Antibody variants against DOPA 4,5-dioxygenase

The target, DOPA 4,5-dioxygenase: MTPTPRIKGFHAHVYFDAASLDQARELCEEAARRFPLKMGRVHEKPVGPHPDWSCQLAFKPELFGEVIPWLALHRDGLTVLVHPITGSDLRDHRDYPMWMGAIRPLDLSCLEDGEIEYEL

The starting Fv, with VH and VL each numbered sequentially: VH: EVQLVQSGAEVKKPGESLKISCKGSGYKFIMFYVGWVRQMPGKGLEWMGYIFARRGFTRYSEKFKVQVTISADKSISTAYLQWSSLKASDTAMYYCARLNNETDRSDYFDVWGQGTLVTVSS VL: DIVMTQTPLSLSVTPGQPASISCRSSQSLVDSTGNIYLHWYLQKPGQSPQLLIYEASNRFSGVPDRFSGSGSGTDFTLKISRVEAEDVGVYYCMQDFETPYTFGQGTKVEIK

Predicted complex (target, then binder):
């Protein structure tokens, strides 16, 4: 039986397309103003395992209870993937995804099954 | 070892077609964007566009959009740059280069091919 | 399109002396959260370009610590603290803030 990994932080990936780009940027920028999280690049192309355009929000575990409800109320139709950071990208996306909106097909074949050093 | 190996130099006449290749090895080719960069003789670098082989997603610089086609064959880990009708002004060195694939990073070219010299003259 | 302007276009440097290259963009390359979209490449004579510095100030793996990058907004600088013979070539800045990605004109560094 595999031990339960520790959660070191969270990523929330806000998904969008060309039509919803401005909406997604505004959502992510407002989140970054309200919470001490790290906003990544607004990607205008698919990157990594993500099927859509996306922007990553990275935050520490103690912010989960503030950030996630805020996103739920303000995403206004945008799909959001939330996953913990446990040290393995593959495990985090395969075993621990949480979805707001539509479940999207992730490309897990691009992810490594190794432990990685977490840092916000 | 991560490598991008390009096809050899080409000497062509105006109006001929051409397809040059860029083969990736030592990494998961389909997980990275591959870009194409032109360098005219004695000039600087120009981004032409890129492709994500897994999904076939491409983006072109507007300058090159109607002049070339960027494609890939993921089964052999190869990206292509193709002209249907070459012009003398297409004479240049063409590089392929791999974008980093970290989702929280900017787009920069971390591995470059050796270049393919294309000469178009009558 | 974002225009990238490098100065000087050519540098002749005595070995062991410092060199400094400037890159200016026609608009800010910094997003609302402070991420910087500016990179530096070196093209040695007869070779393909190679990455030196990414995101303004981070040295790529294997790049000697005599290379450093700095700057923000529209003004960026690459410095070589002590130029060596192997540093000869053309240096390019590049932005990826938006497509099309654009390069500066290049700065040719020579040893005298």
């Amino acid at each position: 039986m595999t031990p339960t990994p520790r959660i070191k932080g969270f990523h929330a990936h806000v998904y969008f397309d060309a039509a919803s780009l401005d909406q997604a940027r505004e959502l992510c920028e407002e989140a970054a103003r309200r919470f001490p999280l790290k906003m990544g690049r607004v990607h205008e192309k698919p990157v990594g395992p993500h099927p859509d355009w996306s922007c990553q929000l990275a935050f520490k575990p103690e912010l989960f209870g503030e950030v996630i409800p805020w996103l739920a109320l303000h995403r206004d139709g945008l799909t959001v993937l939330v996953h913990p950071i446990t040290g393995s990208d593959l495990r985090d996306h395969r075993d621990y995804p949480m979805w707001m909106g539509a479940i999207r097909p992730l490309d897990l074949s691009c992810l490594e099954d190794g432990e990685i050093e977490y840092e916000l | 070892e991560v490598q991008l190996v390009q096809s050899g130099a080409e000497v062509k006449k105006p109006g001929e077609s051409l397809k040059i290749s860029c083969k990736g090895s030592g990494y998961k080719f389909i997980m990275f964007y591959v870009g194409w960069v032109r360098q005219m003789p004695g000039k600087g670098l120009e981004w032409m566009g890129y492709i994500f082989a897994r999904r076939g997603f491409t983006r072109y610089s507007e300058k090159f959009k109607v002049q070339v086609t960027i494609s890939a064959d993921k089964s052999i880990s190869t990206a292509y740059l193709q002209w249907s009708s070459l012009k003398a002004s297409d004479t240049a060195m063409y590089y392929c280069a791999r974008l980093n694939n970290e989702t929280d990073r900017s787009d920069y070219f971390d591995v470059w091919g050796q270049g393919t010299l294309v000469t178009v003259s009558s | 399109d974002i225009v990238m302007t490098q100065t000087p276009l050519s540098l002749s440097v005595t070995p062991g002396q410092p060199a400094s290259i400037s890159c200016r963009s026609s608009q800010s390359l910094v997003d609302s959260t402070g991420n910087i979209y500016l990179h530096w490449y070196l093209q040695k004579p007869g070779q393909s370009p190679q990455l030196l510095i990414y995101e303004a100030s981070n040295r790529f793996s294997g790049v000697p610590d005599r290379f450093s990058g700095s700057g923000s907004g529209t003004d960026f600088t690459l410095k070589i603290s002590r130029v060596e013979a192997e540093d000869v070539g053309v240096y390019y800045c590049m932005q990826d803030f938006e497509t099309p990605y654009t390069f500066g004109q290049g700065t040719k560094v020579e040893i005298k």

Every structure and binding outcome here comes from computational prediction, not from measurement.

Q: Does VH M31A hurt the antibody's binding?

A: No, it is predicted to help, and this variant becomes the reference, the design that later steps build on. In CDR-H1, alanine rests against target C110 as methionine does. VH K28 gains contact with target C110 and a hydrogen bond to the target L111 backbone, while VH R54 bonds to the target G48 backbone. The smaller side chain may let its neighbours settle closer.

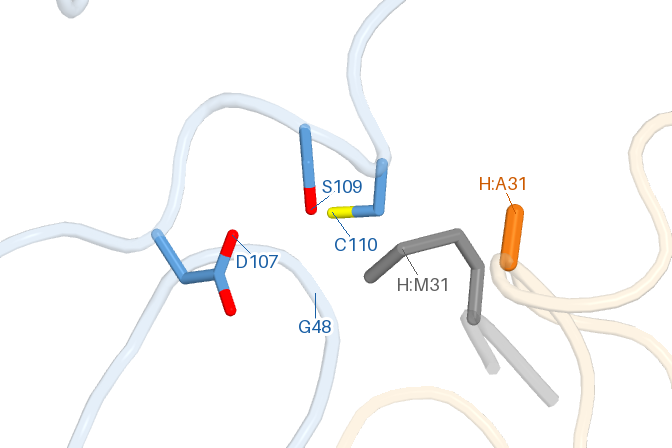
VH M31A near target S109 and C110, with the old side chain gray, the new one orange and target residues blue. Throughout, dashed lines are the polar contacts of just the one model drawn; the text follows the consensus of the predictions, so the two can differ.

Q: Does VL D96Q leave affinity intact?

A: No, predicted affinity drops sharply, so the reference stands. This CDR-L3 aspartate holds target R41 through a salt bridge and a hydrogen bond from its own backbone. The glutamine variant cannot be placed reliably, so its contacts are unknown, but losing the charge pair is a plausible cause.

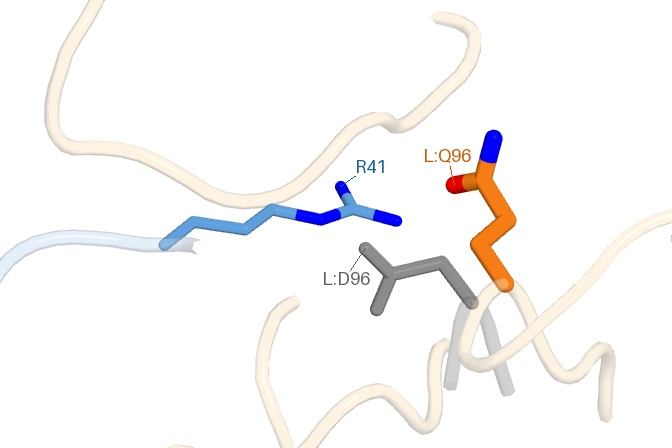
VL D96Q with target R41.

Q: Does VH R59Y improve complementarity with the target?

A: No, modelled binding worsens, and arginine stays. From CDR-H2 it hydrogen-bonds to the backbone of target E44, whereas tyrosine finds no lasting partner. Despite gains elsewhere, VH F57 loses contact with target P46, and VH D107 loses its salt bridge to target R41. The arginine may therefore help position the wider interface.

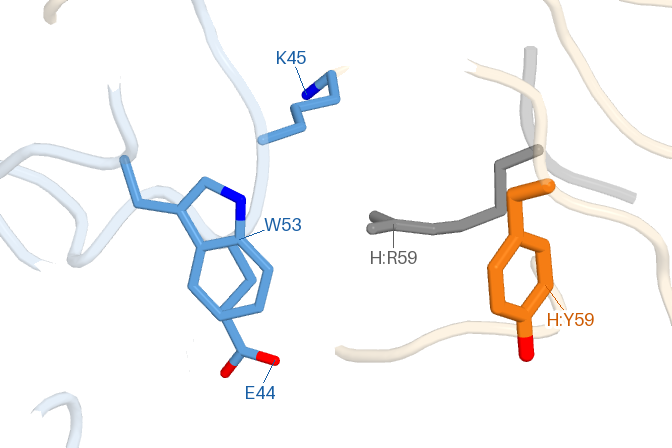
VH R59Y with target E44, K45 and W53.

Q: Is binding worse or better with VH R54L?

A: Much better in the prediction, making this the new reference. The CDR-H2 arginine forms a salt bridge with target D107 and bonds to the target backbone at G48 and D107. Leucine gives up those bonds and lies against target D107 and C110, while VH F52 gains contact with target P46, V47 and G48. Close nonpolar packing seems worth more here than polar bonds that compete with water.

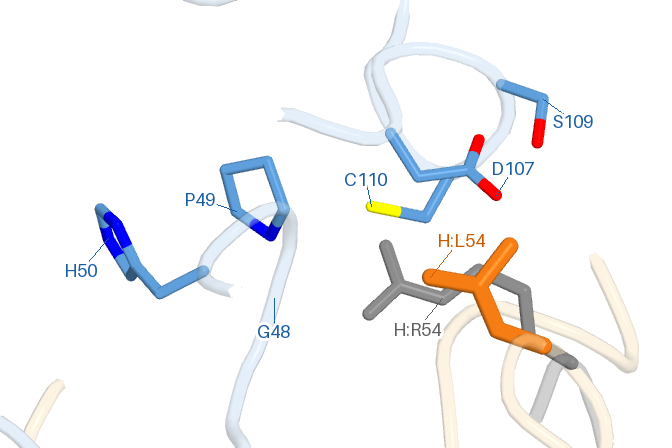
VH R54L with target G48, D107 and C110.

Q: Is the VH Y50H variant worth synthesizing if my goal is tighter binding?

A: No, it is expected to bind worse, and the reference is unchanged. Tyrosine in CDR-H2 lies against target K45, which histidine only grazes. The larger ring probably covers the lysine's hydrocarbon stem better.

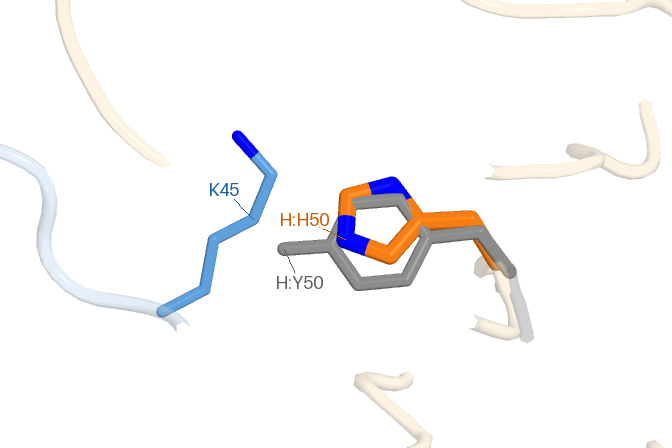
VH Y50H with target K45.

Q: Does VH R55D hurt binding?

A: Yes, it hurts predicted binding and is set aside. This CDR-H2 arginine touches target P51 and bonds to the target backbone at P49, H50 and P105. Aspartate merely brushes target P46. The cost may come less from the lost bonds than from putting negative charge near backbone carbonyls and target D107.

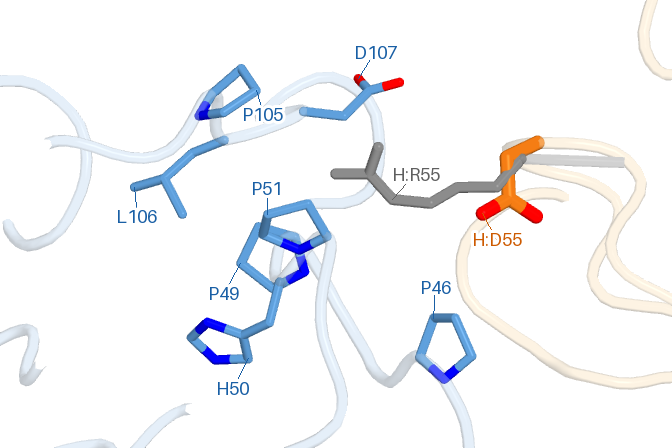
VH R55D with target P46, P49, H50, P51 and P105.

Q: Does VH R105E leave affinity intact?

A: Yes, computed affinity is about the same, and the reference stays. Arginine in CDR-H3 makes only glancing contact with target R41 and H43, and glutamate likewise skims R41. Neither is closely engaged, which may be why reversing the charge matters so little.

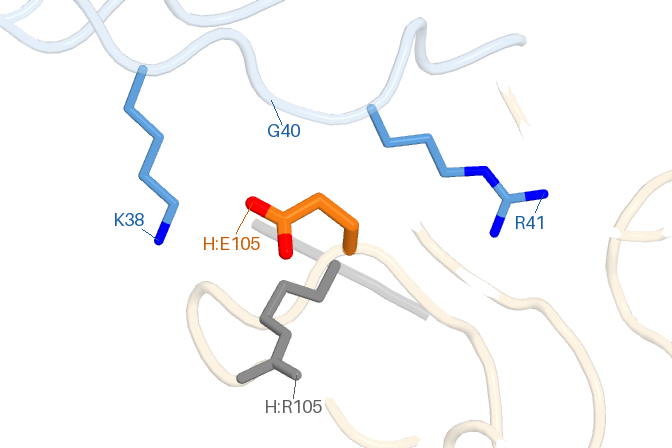
VH R105E with target K38, G40 and R41.

Q: Does VH F52K improve complementarity at the interface?

A: No, predicted binding worsens, so phenylalanine remains. Its ring in CDR-H2 covers target P46, V47 and G48, while lysine offers a hydrogen bond to the G48 backbone instead. VH L54 also loses contact with target C110, and VH R55 trades backbone bonds for a salt bridge with target D107. This stretch of target loop appears to prefer a broad nonpolar face.

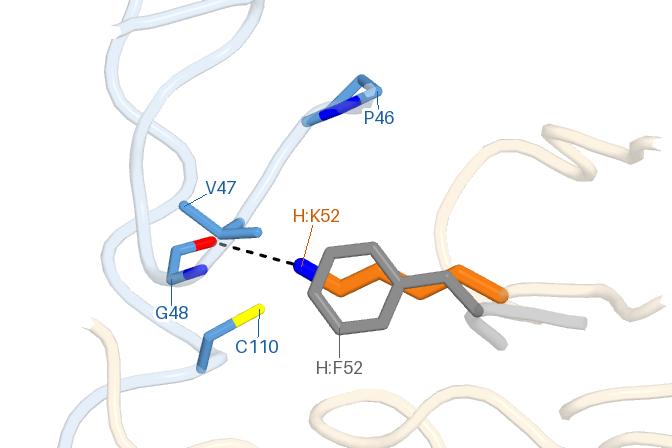
VH F52K with target P46, V47, G48 and C110.

Q: Is binding worse or better with VH R105L, VL T33Q and VL F97K together?

A: Better, as modelled, and all three mutations enter the reference. Unlike the loosely engaged arginine, leucine settles on target G40 and R41 and bonds to R41 through its backbone. Neighbouring VH D104 gains hydrogen bonds to target R41 and H43. VL Q33 in CDR-L1 preserves contact with target M39, and VL K97 in CDR-L3 preserves a backbone bond to target R41. The new contacts point to CDR-H3, but this step isolates no single mutation.

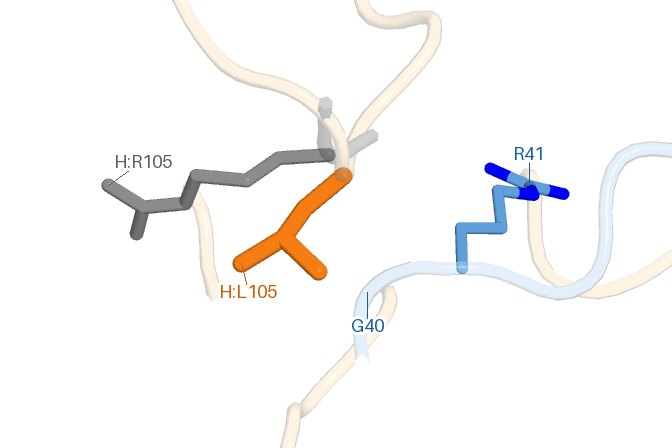
VH R105L with target G40 and R41.

Q: Is a variant with VH F57Y, VH S106G and VL I36T worth synthesizing for tighter binding?

A: No, it is predicted to bind worse and is not kept. Tyrosine in CDR-H2 retains phenylalanine's contacts with target K45 and P46. Glycine in CDR-H3, like serine, only skims target R41, as does threonine in CDR-L1, where isoleucine has no stable contact. VL N35 and Y37 gain interactions with target R41, but VH D104 loses its hydrogen bonds to target H43. That loss may explain the decline, though the mutation responsible is unclear.

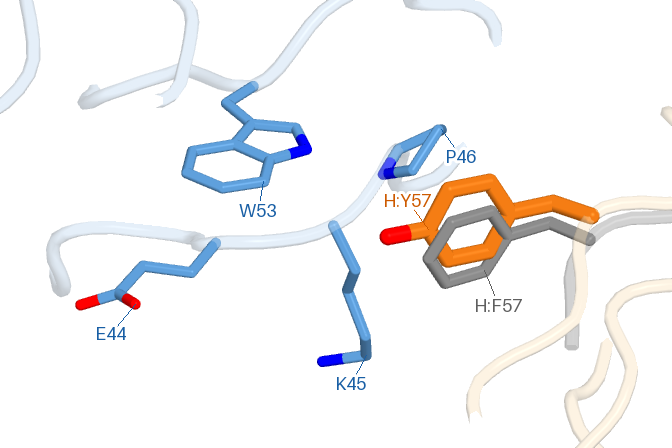
VH F57Y with target K45 and P46.

Q: Does VH R55S hurt binding?

A: No, predicted binding is essentially unchanged, and the reference keeps arginine. Serine gives up the contact with target P51 and the bonds to target P49 and H50. Those interactions thus look dispensable, supporting the idea that aspartate's earlier penalty comes from its charge.

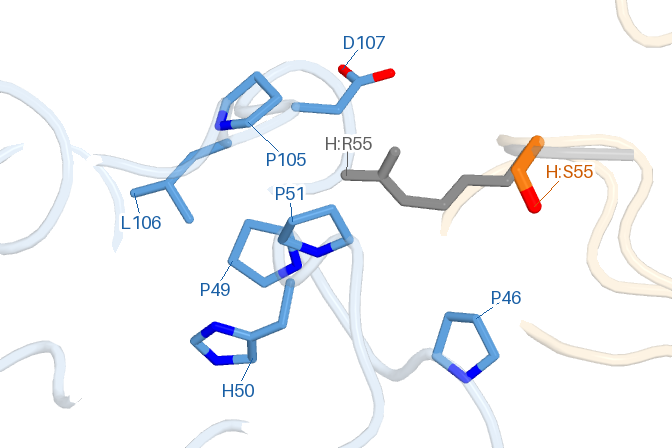
VH R55S with target P49, H50 and P51.

Q: Does VH L105Y leave affinity intact?

A: Yes, modelled affinity holds, though leucine remains in the reference. Tyrosine keeps the contacts with target G40 and R41, reaches target K38 and bonds to the target M39 backbone. Meanwhile VH D104 loses its packing against target H43, which may offset those additions.

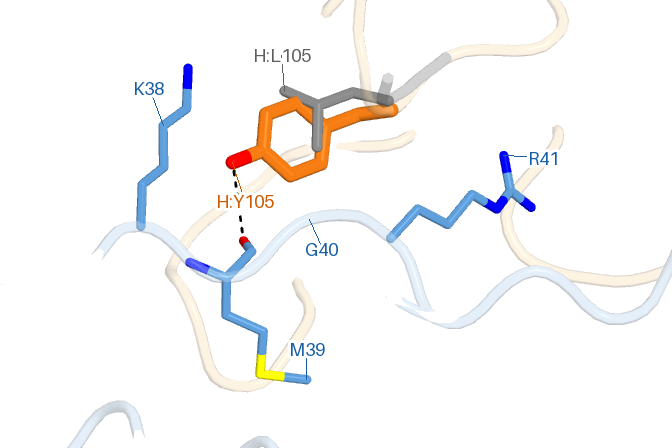
VH L105Y with target K38, M39, G40 and R41.

Q: Do VH D104N, VH L105I and VL N35D improve complementarity?

A: No, computed binding is about the same, and none is carried forward. Like aspartate, asparagine in CDR-H3 hydrogen-bonds to target R41 and H43, but it exchanges packing on target H43 and Q56 for a bond to Q56. Isoleucine keeps leucine's contact with target G40 and backbone bond to target R41, without resting against the latter. VL position 35 in CDR-L1 hardly reaches target M39 either way. Largely preserved bonding may account for the tie.

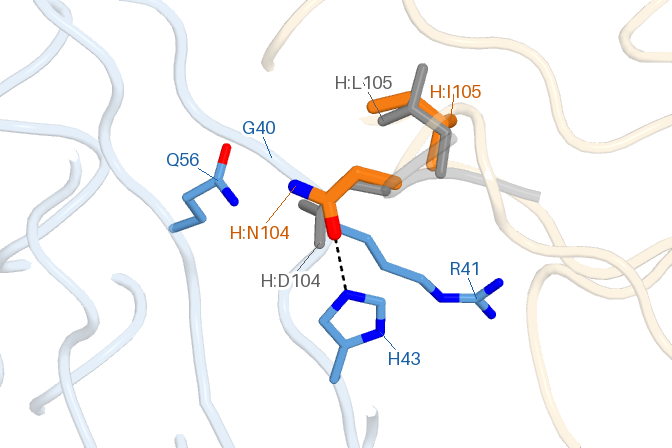
VH D104N and L105I with target G40, R41, H43 and Q56.

Q: Is binding worse or better with VH F57Y, VH D107W and VL D96T?

A: Far worse in the prediction, so the reference stands. Tyrosine again preserves contact with target K45 and P46. Tryptophan in CDR-H3 leans on target H43 but forfeits aspartate's salt bridges to target R41 and K45, and threonine loses the hold of VL D96 on target R41. Removing both acids is the likely cause, consistent with VL D96Q, although the individual costs cannot be separated.

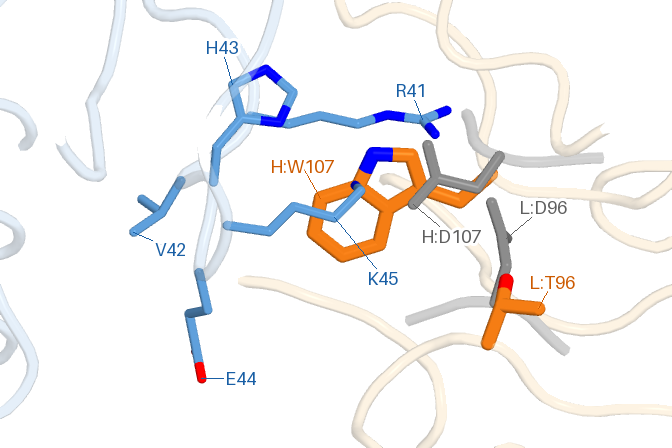
VH D107W and VL D96T with target R41, H43 and K45.

The best design overall combines VH M31A, R54L and R105L with VL T33Q and F97K, and is predicted to bind far better than the start: VH: EVQLVQSGAEVKKPGESLKISCKGSGYKFIAFYVGWVRQMPGKGLEWMGYIFALRGFTRYSEKFKVQVTISADKSISTAYLQWSSLKASDTAMYYCARLNNETDLSDYFDVWGQGTLVTVSS VL: DIVMTQTPLSLSVTPGQPASISCRSSQSLVDSQGNIYLHWYLQKPGQSPQLLIYEASNRFSGVPDRFSGSGSGTDFTLKISRVEAEDVGVYYCMQDKETPYTFGQGTKVEIK

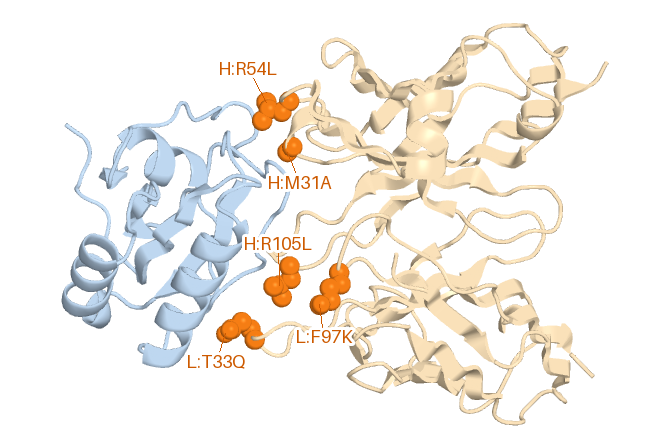
The final complex, with the target pale blue, the antibody pale orange and side chains that differ from the start as orange spheres.

Against this mostly loop-built site, the predictions favor acids at VL 96 and VH 107 facing target R41, with the latter also reaching target K45. They favor tyrosine at VH 50 and phenylalanine at VH 52 along target K45 to G48, and arginine at VH 59 for the target E44 backbone. Near target C110, they prefer a small side chain at VH 31 and leucine at VH 54. Less certainly, a hydrogen-bonding residue at VH 104 and a hydrophobic one at VH 105 suit target G40 to H43.

The changes to avoid, by these predictions, are removing the acids that face target R41, replacing the VH 50 and 52 rings with more polar side chains, and placing an acid at VH 55, where neutral serine is tolerated.